This site on a CheY-like chemotaxis protein from Stella poses a mixed chemical problem. Its helical surface sets greasy leucine and methionine side chains beside acidic ones, with a largely nonpolar loop nearby. A binder must cover the hydrocarbon without burying carboxylates that have no partner.

The target sequence: MNGGDGQGLRVLLLEDEALVAMLMEDMLTDLGCVPVGPFAELAEAQAFVRANPQGMDAAIIDINVAGYPSYPLAQMLKETNVPFAFSTGYDVSGIEPEWRQYPWLRKPFMMPDLEQVLATLRSSVPA

The starting binder, a nanobody of 117 residues: DVQLVESGGGVVQPGGSLRLSCVASGYPVSFLSMGWYRQAPGKEREKVAHISTSGSTTYADSAKGRFTISRDESKNTVYLQMNSLRPEDTAAYYCRAADFSSYALYWGQGTLVTVSS

Predicted complex (target, then binder):
């Protein structure tokens, strides 16, 4: 990550729990990233991506937001070549089979876990 | 648990300076990810400046070049030096600390800054 040159990796967040969203923002900031959002609603995140297809470099999206699966957003990110990871309170079995090969982060997580996922996402960002 | 107490707010003329202090207790500031936020009347709270556990700093565009966040570990205090103050900087200023090891966020009660001509 090259955030020290005035702009770090812009990471879109979809997370409906306000305290978790604020904590993830601070974690990303500490790691030199630029949080985008956070969005608490799937529709808000979809509208942002639709209006700003180049407004993020990567995303971390909660698999279930306000009782709805986030796969429609994941599909949009896939189609626009934005690397992403799921966040989940469950293990991989809570992710539908067709999505299980994408990176994921189990909540609660520590800073090293987030760093590892970000490194994976950064290696997927076009140069 | 972590407790945060802000001080240093007041009334100042445009172009003036203030230094805000956030004294932490219950945990060393060097282990906390800390920031200053502000909320003007009728507006949402916004981040102004951030200092990471490693000491790296970032600033909102509105603060760059005018405000400096710093940390004094011997006093367990984080500062916000605010220079070239403008009327639009008028707000309540809040200190926030994040402890990543406990998944906890802490807020101070705020200190009022008024910039008036």
């Amino acid at each position: 990550m090259n955030g020290g040159d005035g702009q770090g990796l812009r990471v879109l967040l979809l997370e409906d729990e306000a305290l978790v969203a604020m904590l993830m923002e601070d974690m990303l900031t500490d790691l030199g990233c630029v949080p985008v959002g956070p969005f608490a609603e799937l529709a808000e995140a979809q509208a942002f991506v639709r209006a700003n297809p180049q407004g993020m470099d990567a995303a971390i999206i909660d698999i279930n937001v306000a009782g709805y699966p986030s796969y429609p957003l994941a599909q949009m990110l896939k189609e626009t070549n934005v690397p992403f990871a799921f966040s989940t309170g469950y293990d991989v079995s809570g992710i539908e089979p067709e999505w299980r090969q994408y990176p994921w982060l189990r909540k609660p997580f520590m800073m090293p876990d987030l760093e590892q996922v970000l490194a994976t996402l950064r290696s997927s960002v076009p140069a | 648990d972590v407790q945060l107490v802000e001080s240093g707010g007041g009334v100042v003329q445009p172009g003036g300076s203030l230094r805000l202090s956030c004294v932490a207790s219950g945990y060393p500031v060097s282990f906390l990810s800390m920031g200053w936020y502000r909320q003007a009347p009728g507006k949402e709270r916004e981040k102004v400046a951030h200092i990471s556990t490693s000491g790296s700093t970032t600033y909102a565009d509105s603060a760059k070049g005018r405000f400096t966040i710093s940390r004094d570990e011997s006093k367990n205090t984080v500062y916000l030096q605010m220079n070239s103050l403008r009327p639009e900087d008028t707000a309540a200023y809040y200190c926030r600390a994040a402890d990543f090891s406990s998944y906890a966020l802490y807020w101070g009660q705020g200190t009022l800054v008024t910039v008036s001509s």

All structures and changes in binding described here are computed predictions, not measurements. Numbering is sequential along each chain, not by an antibody scheme. Each candidate mutates the current lead, the best binder so far.

At the outset, binder S33 in CDR1 and H50 and T53 in CDR2 hydrogen-bond to target D30. In CDR3, R96 forms a salt bridge with target D26, while F100, Y103 and L105 cover nonpolar surface.

## Candidate 1

Problem: Does T58V, in CDR2, reduce the binder's hold on the target?

Solution: No, the predicted hold becomes firmer. Threonine only grazes target T29, whereas valine packs against it. Exchanging a hydroxyl for a methyl keeps the shape and probably suits the methyl group of T29. Although binder Y103 loses contact with target F109, this candidate becomes the current lead.

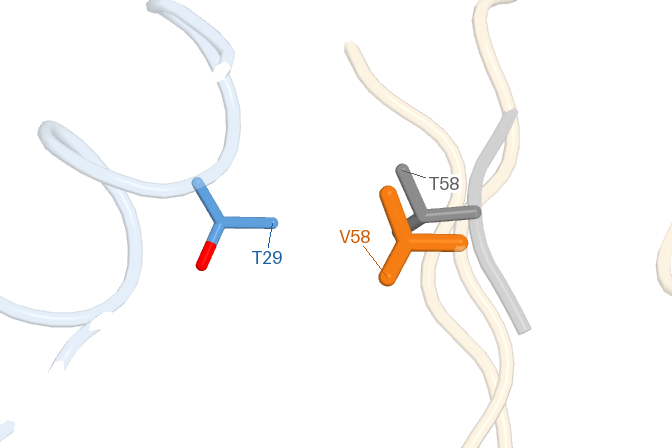
T58V beside target T29, with the old side chain gray, the new one orange and target residues blue. In every panel, a dashed line is a polar contact in that particular model; the discussion ignores those that don't recur across predictions.

## Candidate 2

Problem: Does V58I, at the same CDR2 position, compromise recognition of the target?

Solution: Yes, modelled recognition is compromised. Isoleucine is a carbon larger, yet it hardly reaches target T29, where valine sits snugly. Taken with threonine, this suggests that the position needs both nonpolar character and a compact shape. V58 stays.

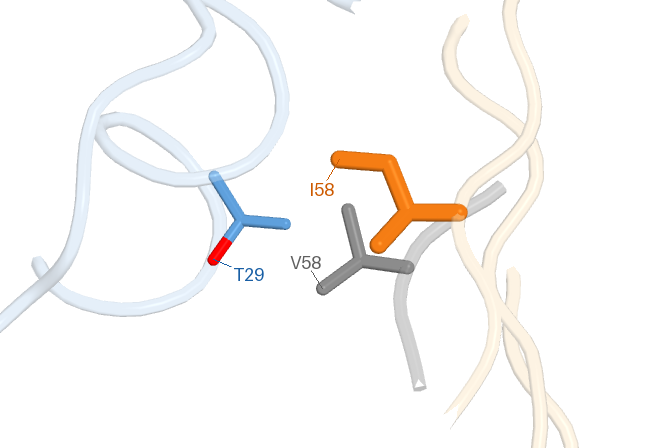
V58I beside target T29.

## Candidate 3

Problem: Does F100L+A104F, in CDR3, favour binding or disfavour it?

Solution: It strongly disfavours predicted binding. In the current lead, F100 lies against target D26, M27, D30 and M111, and A104 just brushes target L23. The variant cannot be placed confidently on the target, so there are no new contacts to compare. One mutation removes a ring and the other adds one, and this candidate alone cannot divide the blame. Neither is kept.

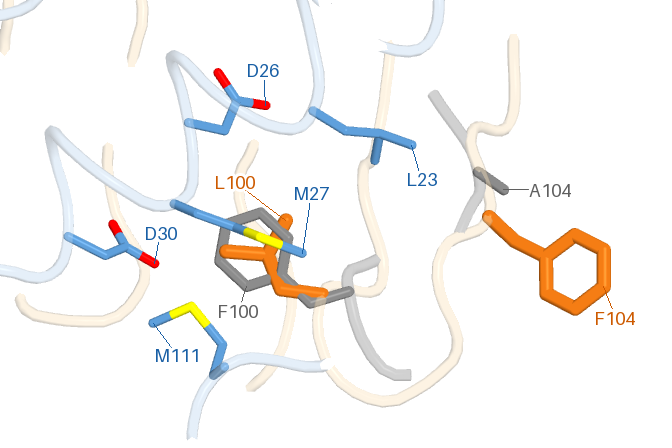
F100L+A104F with target L23, D26, M27, D30 and M111.

## Candidate 4

Problem: Does F100L+Y103F, also in CDR3, weaken the binder's grip?

Solution: Yes, the computed grip is far weaker. L100 keeps the partners of F100, and F103 adds target V20 and F109 to tyrosine's contacts with L23, M27 and P108. However, binder S33 and H50 both lose their hydrogen bonds to target D30. Broader nonpolar contact apparently cannot make up for a poorly paired carboxylate. The pair is discarded.

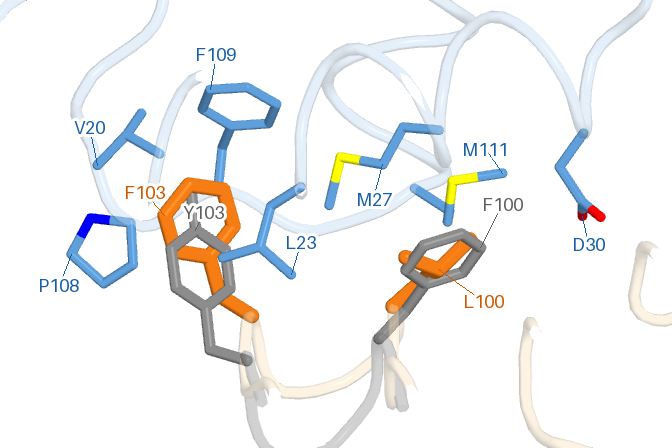
F100L+Y103F with target V20, L23, M27, D30, P108, F109 and M111.

## Candidate 5

Problem: Does F100L alone compromise recognition?

Solution: Yes, predicted recognition suffers badly. Leucine still meets target D26 and M27 but no longer D30 or M111, and binder S33 again loses its bond to D30. A new hydrogen bond from binder Y103 to the backbone of target F109 does not rescue it. The flat ring probably fills this space in a way that supports neighbouring contacts. F100L could by itself account for both preceding losses, so F100 stays.

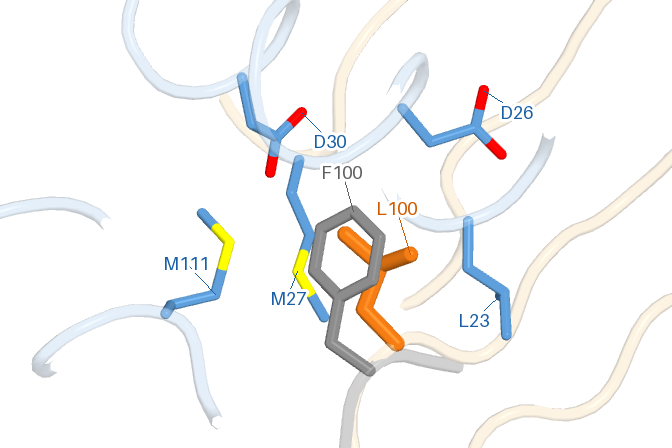
F100L with target L23, D26, M27, D30 and M111.

## Candidate 6

Problem: Is binding favoured or disfavoured by Y103L, in CDR3?

Solution: Neither, the prediction suggests. Tyrosine rests on target L23, M27 and P108, while leucine settles against target M110 instead. One nonpolar contact may substitute for the others, but the even result is hard to explain from contacts alone. The current lead keeps Y103.

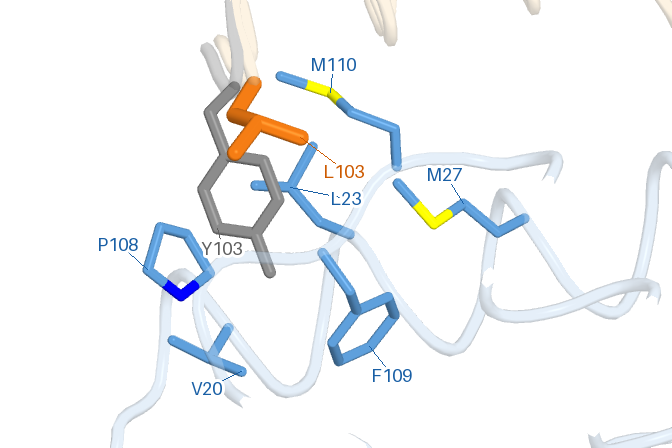
Y103L with target V20, L23, M27, P108, F109 and M110.

## Candidate 7

Problem: Does S52A+L105I, spanning CDR2 and CDR3, loosen the binder's hold?

Solution: No, the hold is expected to tighten. Alanine packs against target D30 as serine does, and isoleucine covers target L19, M22 and L23 as leucine does. Binder Y103 loses contact with target M27. Shedding a hydroxyl or moving a branch could refine the fit, but the contacts do not explain the gain, and neither mutation is tested alone. Both enter the current lead.

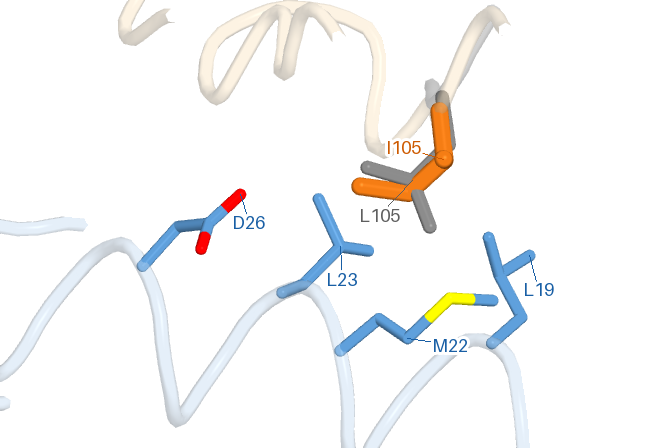
L105I with target L19, M22, L23 and D26.

## Candidate 8

Problem: Is recognition compromised by Y59F, in CDR2?

Solution: No, computed recognition is essentially unaffected. Tyrosine only skims target M1 and N2, and phenylalanine makes no lasting contact, so the hydroxyl seems to contribute little. Binder T53 gains a hydrogen bond to target D30 without evident benefit. Y59 stays.

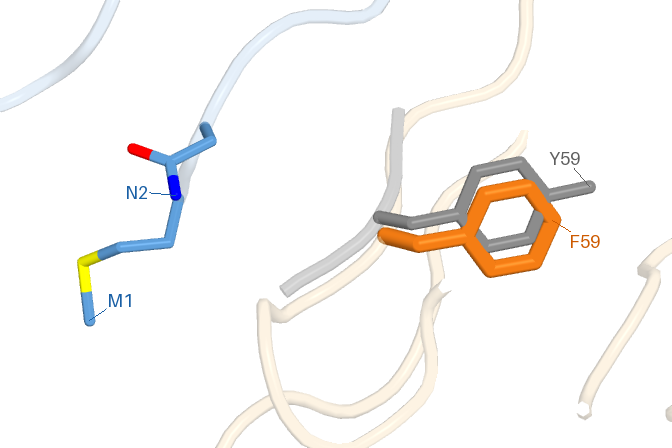
Y59F near target M1 and N2.

## Candidate 9

Problem: Does R96W+I105F, in CDR3, help binding or hinder it?

Solution: It greatly hinders predicted binding. In the current lead, R96 touches target M22 and forms salt bridges with E25 and D26, while I105 covers target L19, M22 and L23. No reliable binding arrangement emerges for the variant. Losing the positive charge and crowding two rings near M22 are both plausible causes, but they cannot be separated. Both mutations are dropped.

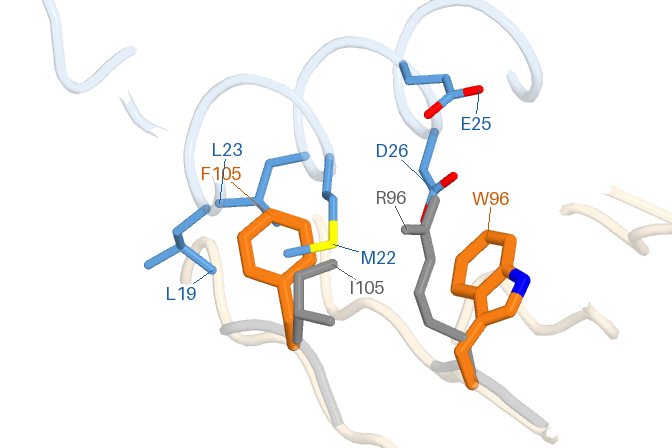
R96W+I105F laid onto the earlier design's pose, with target L19, M22, L23, E25 and D26.

## Candidate 10

Problem: Does D99E, in CDR3, reduce the binder's hold?

Solution: No, the modelled hold is about the same. Aspartate makes only glancing contact with target L23, and the longer glutamate has no consistent partner. The charge is preserved and probably faces solvent either way. D99 remains.

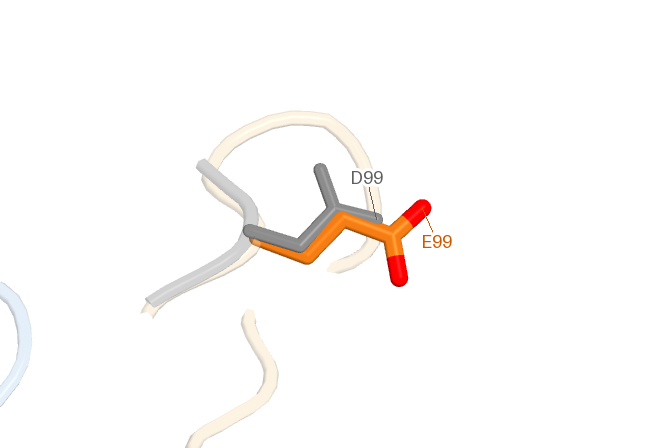
D99E, with no target residue close enough to be drawn.

## Candidate 11

Problem: Does Y103I, in CDR3, compromise recognition?

Solution: Yes, recognition is predicted to decline. In the current lead, tyrosine packs on target L23 and P108 and hydrogen-bonds to the backbone of F109. Isoleucine touches target L23 and M110 but loses P108 and cannot make that side-chain bond. Since leucine is tolerated in an earlier lead, shape or context probably matters as well as the bond. Y103 stays.

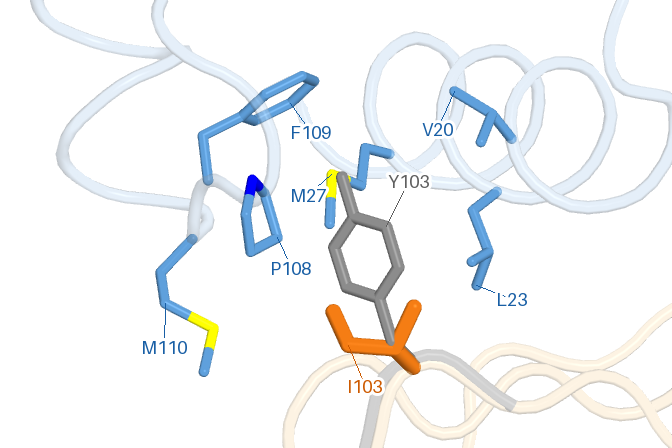
Y103I with target V20, L23, M27, P108, F109 and M110.

## Candidate 12

Problem: Does F100I, in CDR3, favour binding or disfavour it?

Solution: It heavily disfavours binding in the prediction. Isoleucine keeps target M27 but gives up D26, D30 and M111. As with leucine, binder S33 loses its bond to target D30, and binder A98 leaves target D26. Hydrophobicity alone appears insufficient without the ring's breadth and reach. F100 is retained.

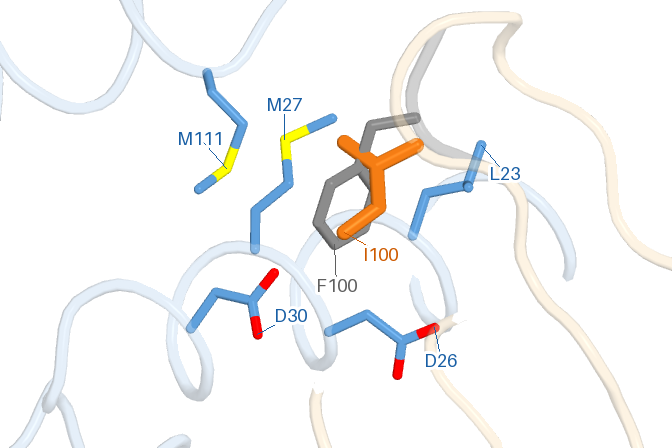
F100I with target L23, D26, M27, D30 and M111.

## Candidate 13

Problem: Does Y103E, in CDR3, weaken the binder's grip?

Solution: Yes, the expected grip is weaker. Tyrosine's packing and its bond to the target backbone give way to faint contacts with target L19, L23, P108 and F109. A carboxylate is costly to strip of water, and this nonpolar patch probably offers little in return. The mutation is discarded.

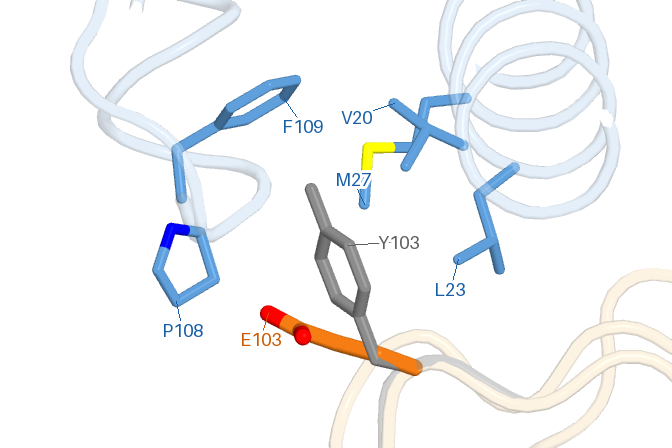
Y103E with target V20, L23, M27, P108 and F109.

## Candidate 14

Problem: Is recognition compromised by D99W+F100N, in CDR3?

Solution: Yes, modelled recognition is severely compromised. The variant has no trustworthy placement on the target. D99 scarcely contacts the target in the current lead, whereas F100 covers target M27 and M111, which suit a small polar amide poorly. Losing that ring is the likelier cause, given the other results at position 100, though the tryptophan may contribute. Neither is kept.

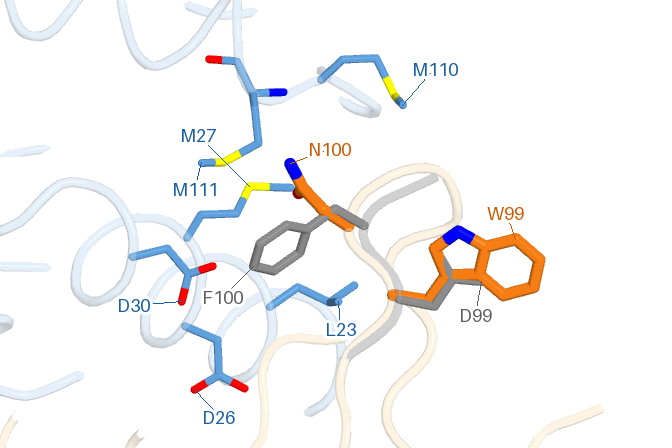
D99W+F100N laid onto the earlier design's pose, with target L23, D26, M27, D30, M110 and M111.

## Candidate 15

Problem: Is binding favoured or disfavoured by S33G, in CDR1?

Solution: Predicted binding is sharply disfavoured. Serine donates a hydrogen bond to target D30, while glycine has no side chain and only grazes it. The carboxylate loses a partner, and added backbone flexibility may increase the cost. The same bond disappears with F100L and F100I, which supports its importance. S33 stays.

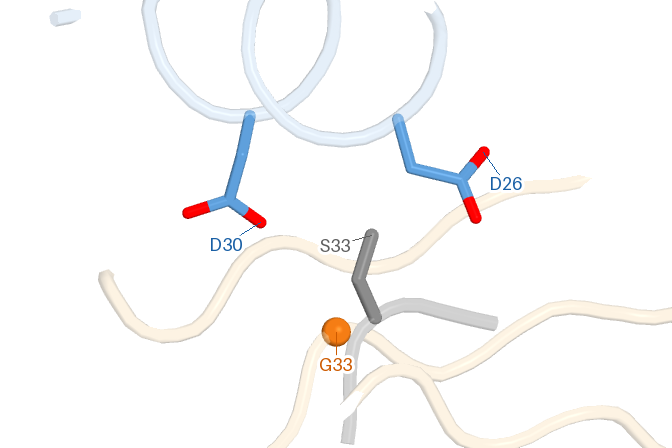
S33G with target D26 and D30.

## Candidate 16

Problem: Does Y103W, in CDR3, loosen the binder's hold?

Solution: No, the computed hold becomes firmer. Tryptophan preserves tyrosine's contacts with target L23 and P108 and the hydrogen bond to the F109 backbone, and adds packing on target V20, M27, K107 and F109. Its larger ring system probably bridges helix and loop more fully while still supplying a donor. Binder T53 also gains a bond to target D30. This candidate becomes the current lead.

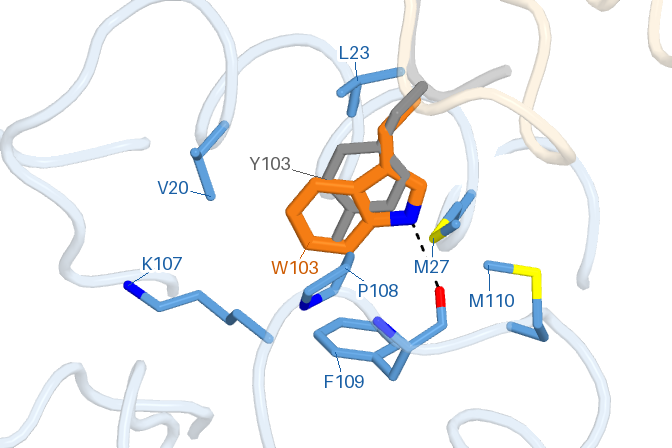
Y103W with target V20, L23, M27, K107, P108, F109 and M110.

## Candidate 17

Problem: Does R96Y, in CDR3, compromise recognition?

Solution: Yes, predicted recognition is poorer. Tyrosine keeps contact with target M22 but replaces the salt bridge to target D26 with packing and a hydrogen bond. Binder K47 forms a new salt bridge to D26, yet this does not compensate. The acidic surface seems to prefer a positive charge delivered from position 96, so R96 stays.

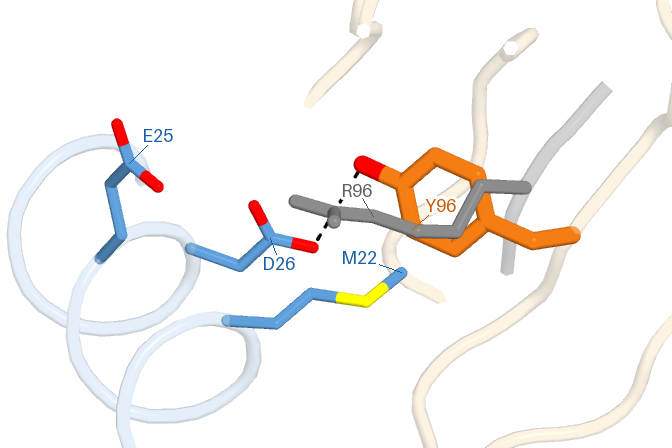
R96Y with target M22, E25 and D26.

## Candidate 18

Problem: Does F31L, in CDR1, favour binding or disfavour it?

Solution: Neither, as far as the prediction shows. Neither side chain contacts the target steadily, which probably explains why an exchange so costly at position 100 makes little difference here. F31 remains.

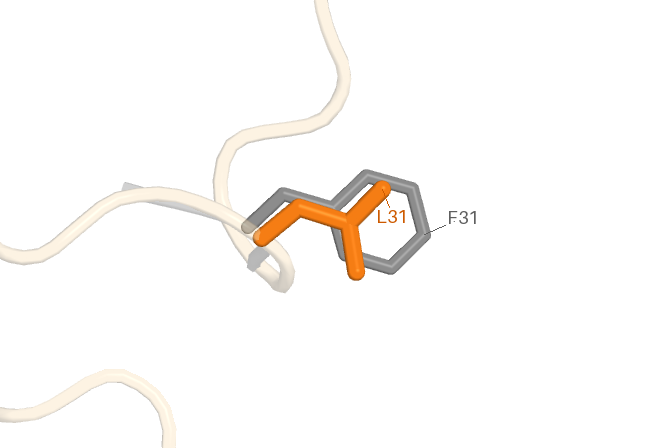
F31L, with no target residue near enough to be drawn.

## What the target wants

The best design overall is candidate 16, carrying S52A+T58V+Y103W+L105I. It is predicted to bind far better than the starting nanobody, and its interface is modelled with confidence.

Its sequence: DVQLVESGGGVVQPGGSLRLSCVASGYPVSFLSMGWYRQAPGKEREKVAHIATSGSTVYADSAKGRFTISRDESKNTVYLQMNSLRPEDTAAYYCRAADFSSWAIYWGQGTLVTVSS

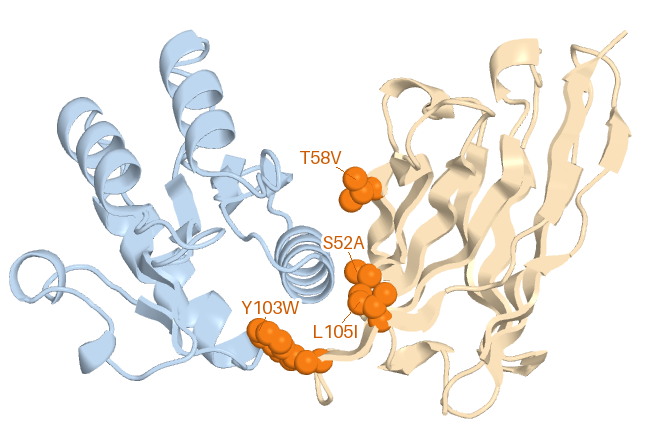
The whole final complex, with the target pale blue, the binder pale orange and side chains that differ from the start as orange spheres.

On the acidic side, the predictions favour hydrogen-bond donors around target D30, supplied by binder S33, H50 and T53, and a positive charge at binder position 96 facing target D26. Nearby, they favour compact valine at position 58 against target T29.

On the nonpolar side, they favour phenylalanine at binder position 100, reaching target M27 and M111, and tryptophan at 103, spanning helix and loop while bonding to the target F109 backbone. Isoleucine at 105, over target L19, M22 and L23, is favoured together with alanine at 52, although their separate contributions are unknown.

The predictions argue against aliphatic replacements for binder F100, glycine at 33, aromatic replacements for R96, isoleucine at 58 or 103, and a negative charge at 103. Conservative changes at the peripheral positions 31, 59 and 99 offer little. Extra nonpolar contact appears most useful when the target's carboxylates keep their partners.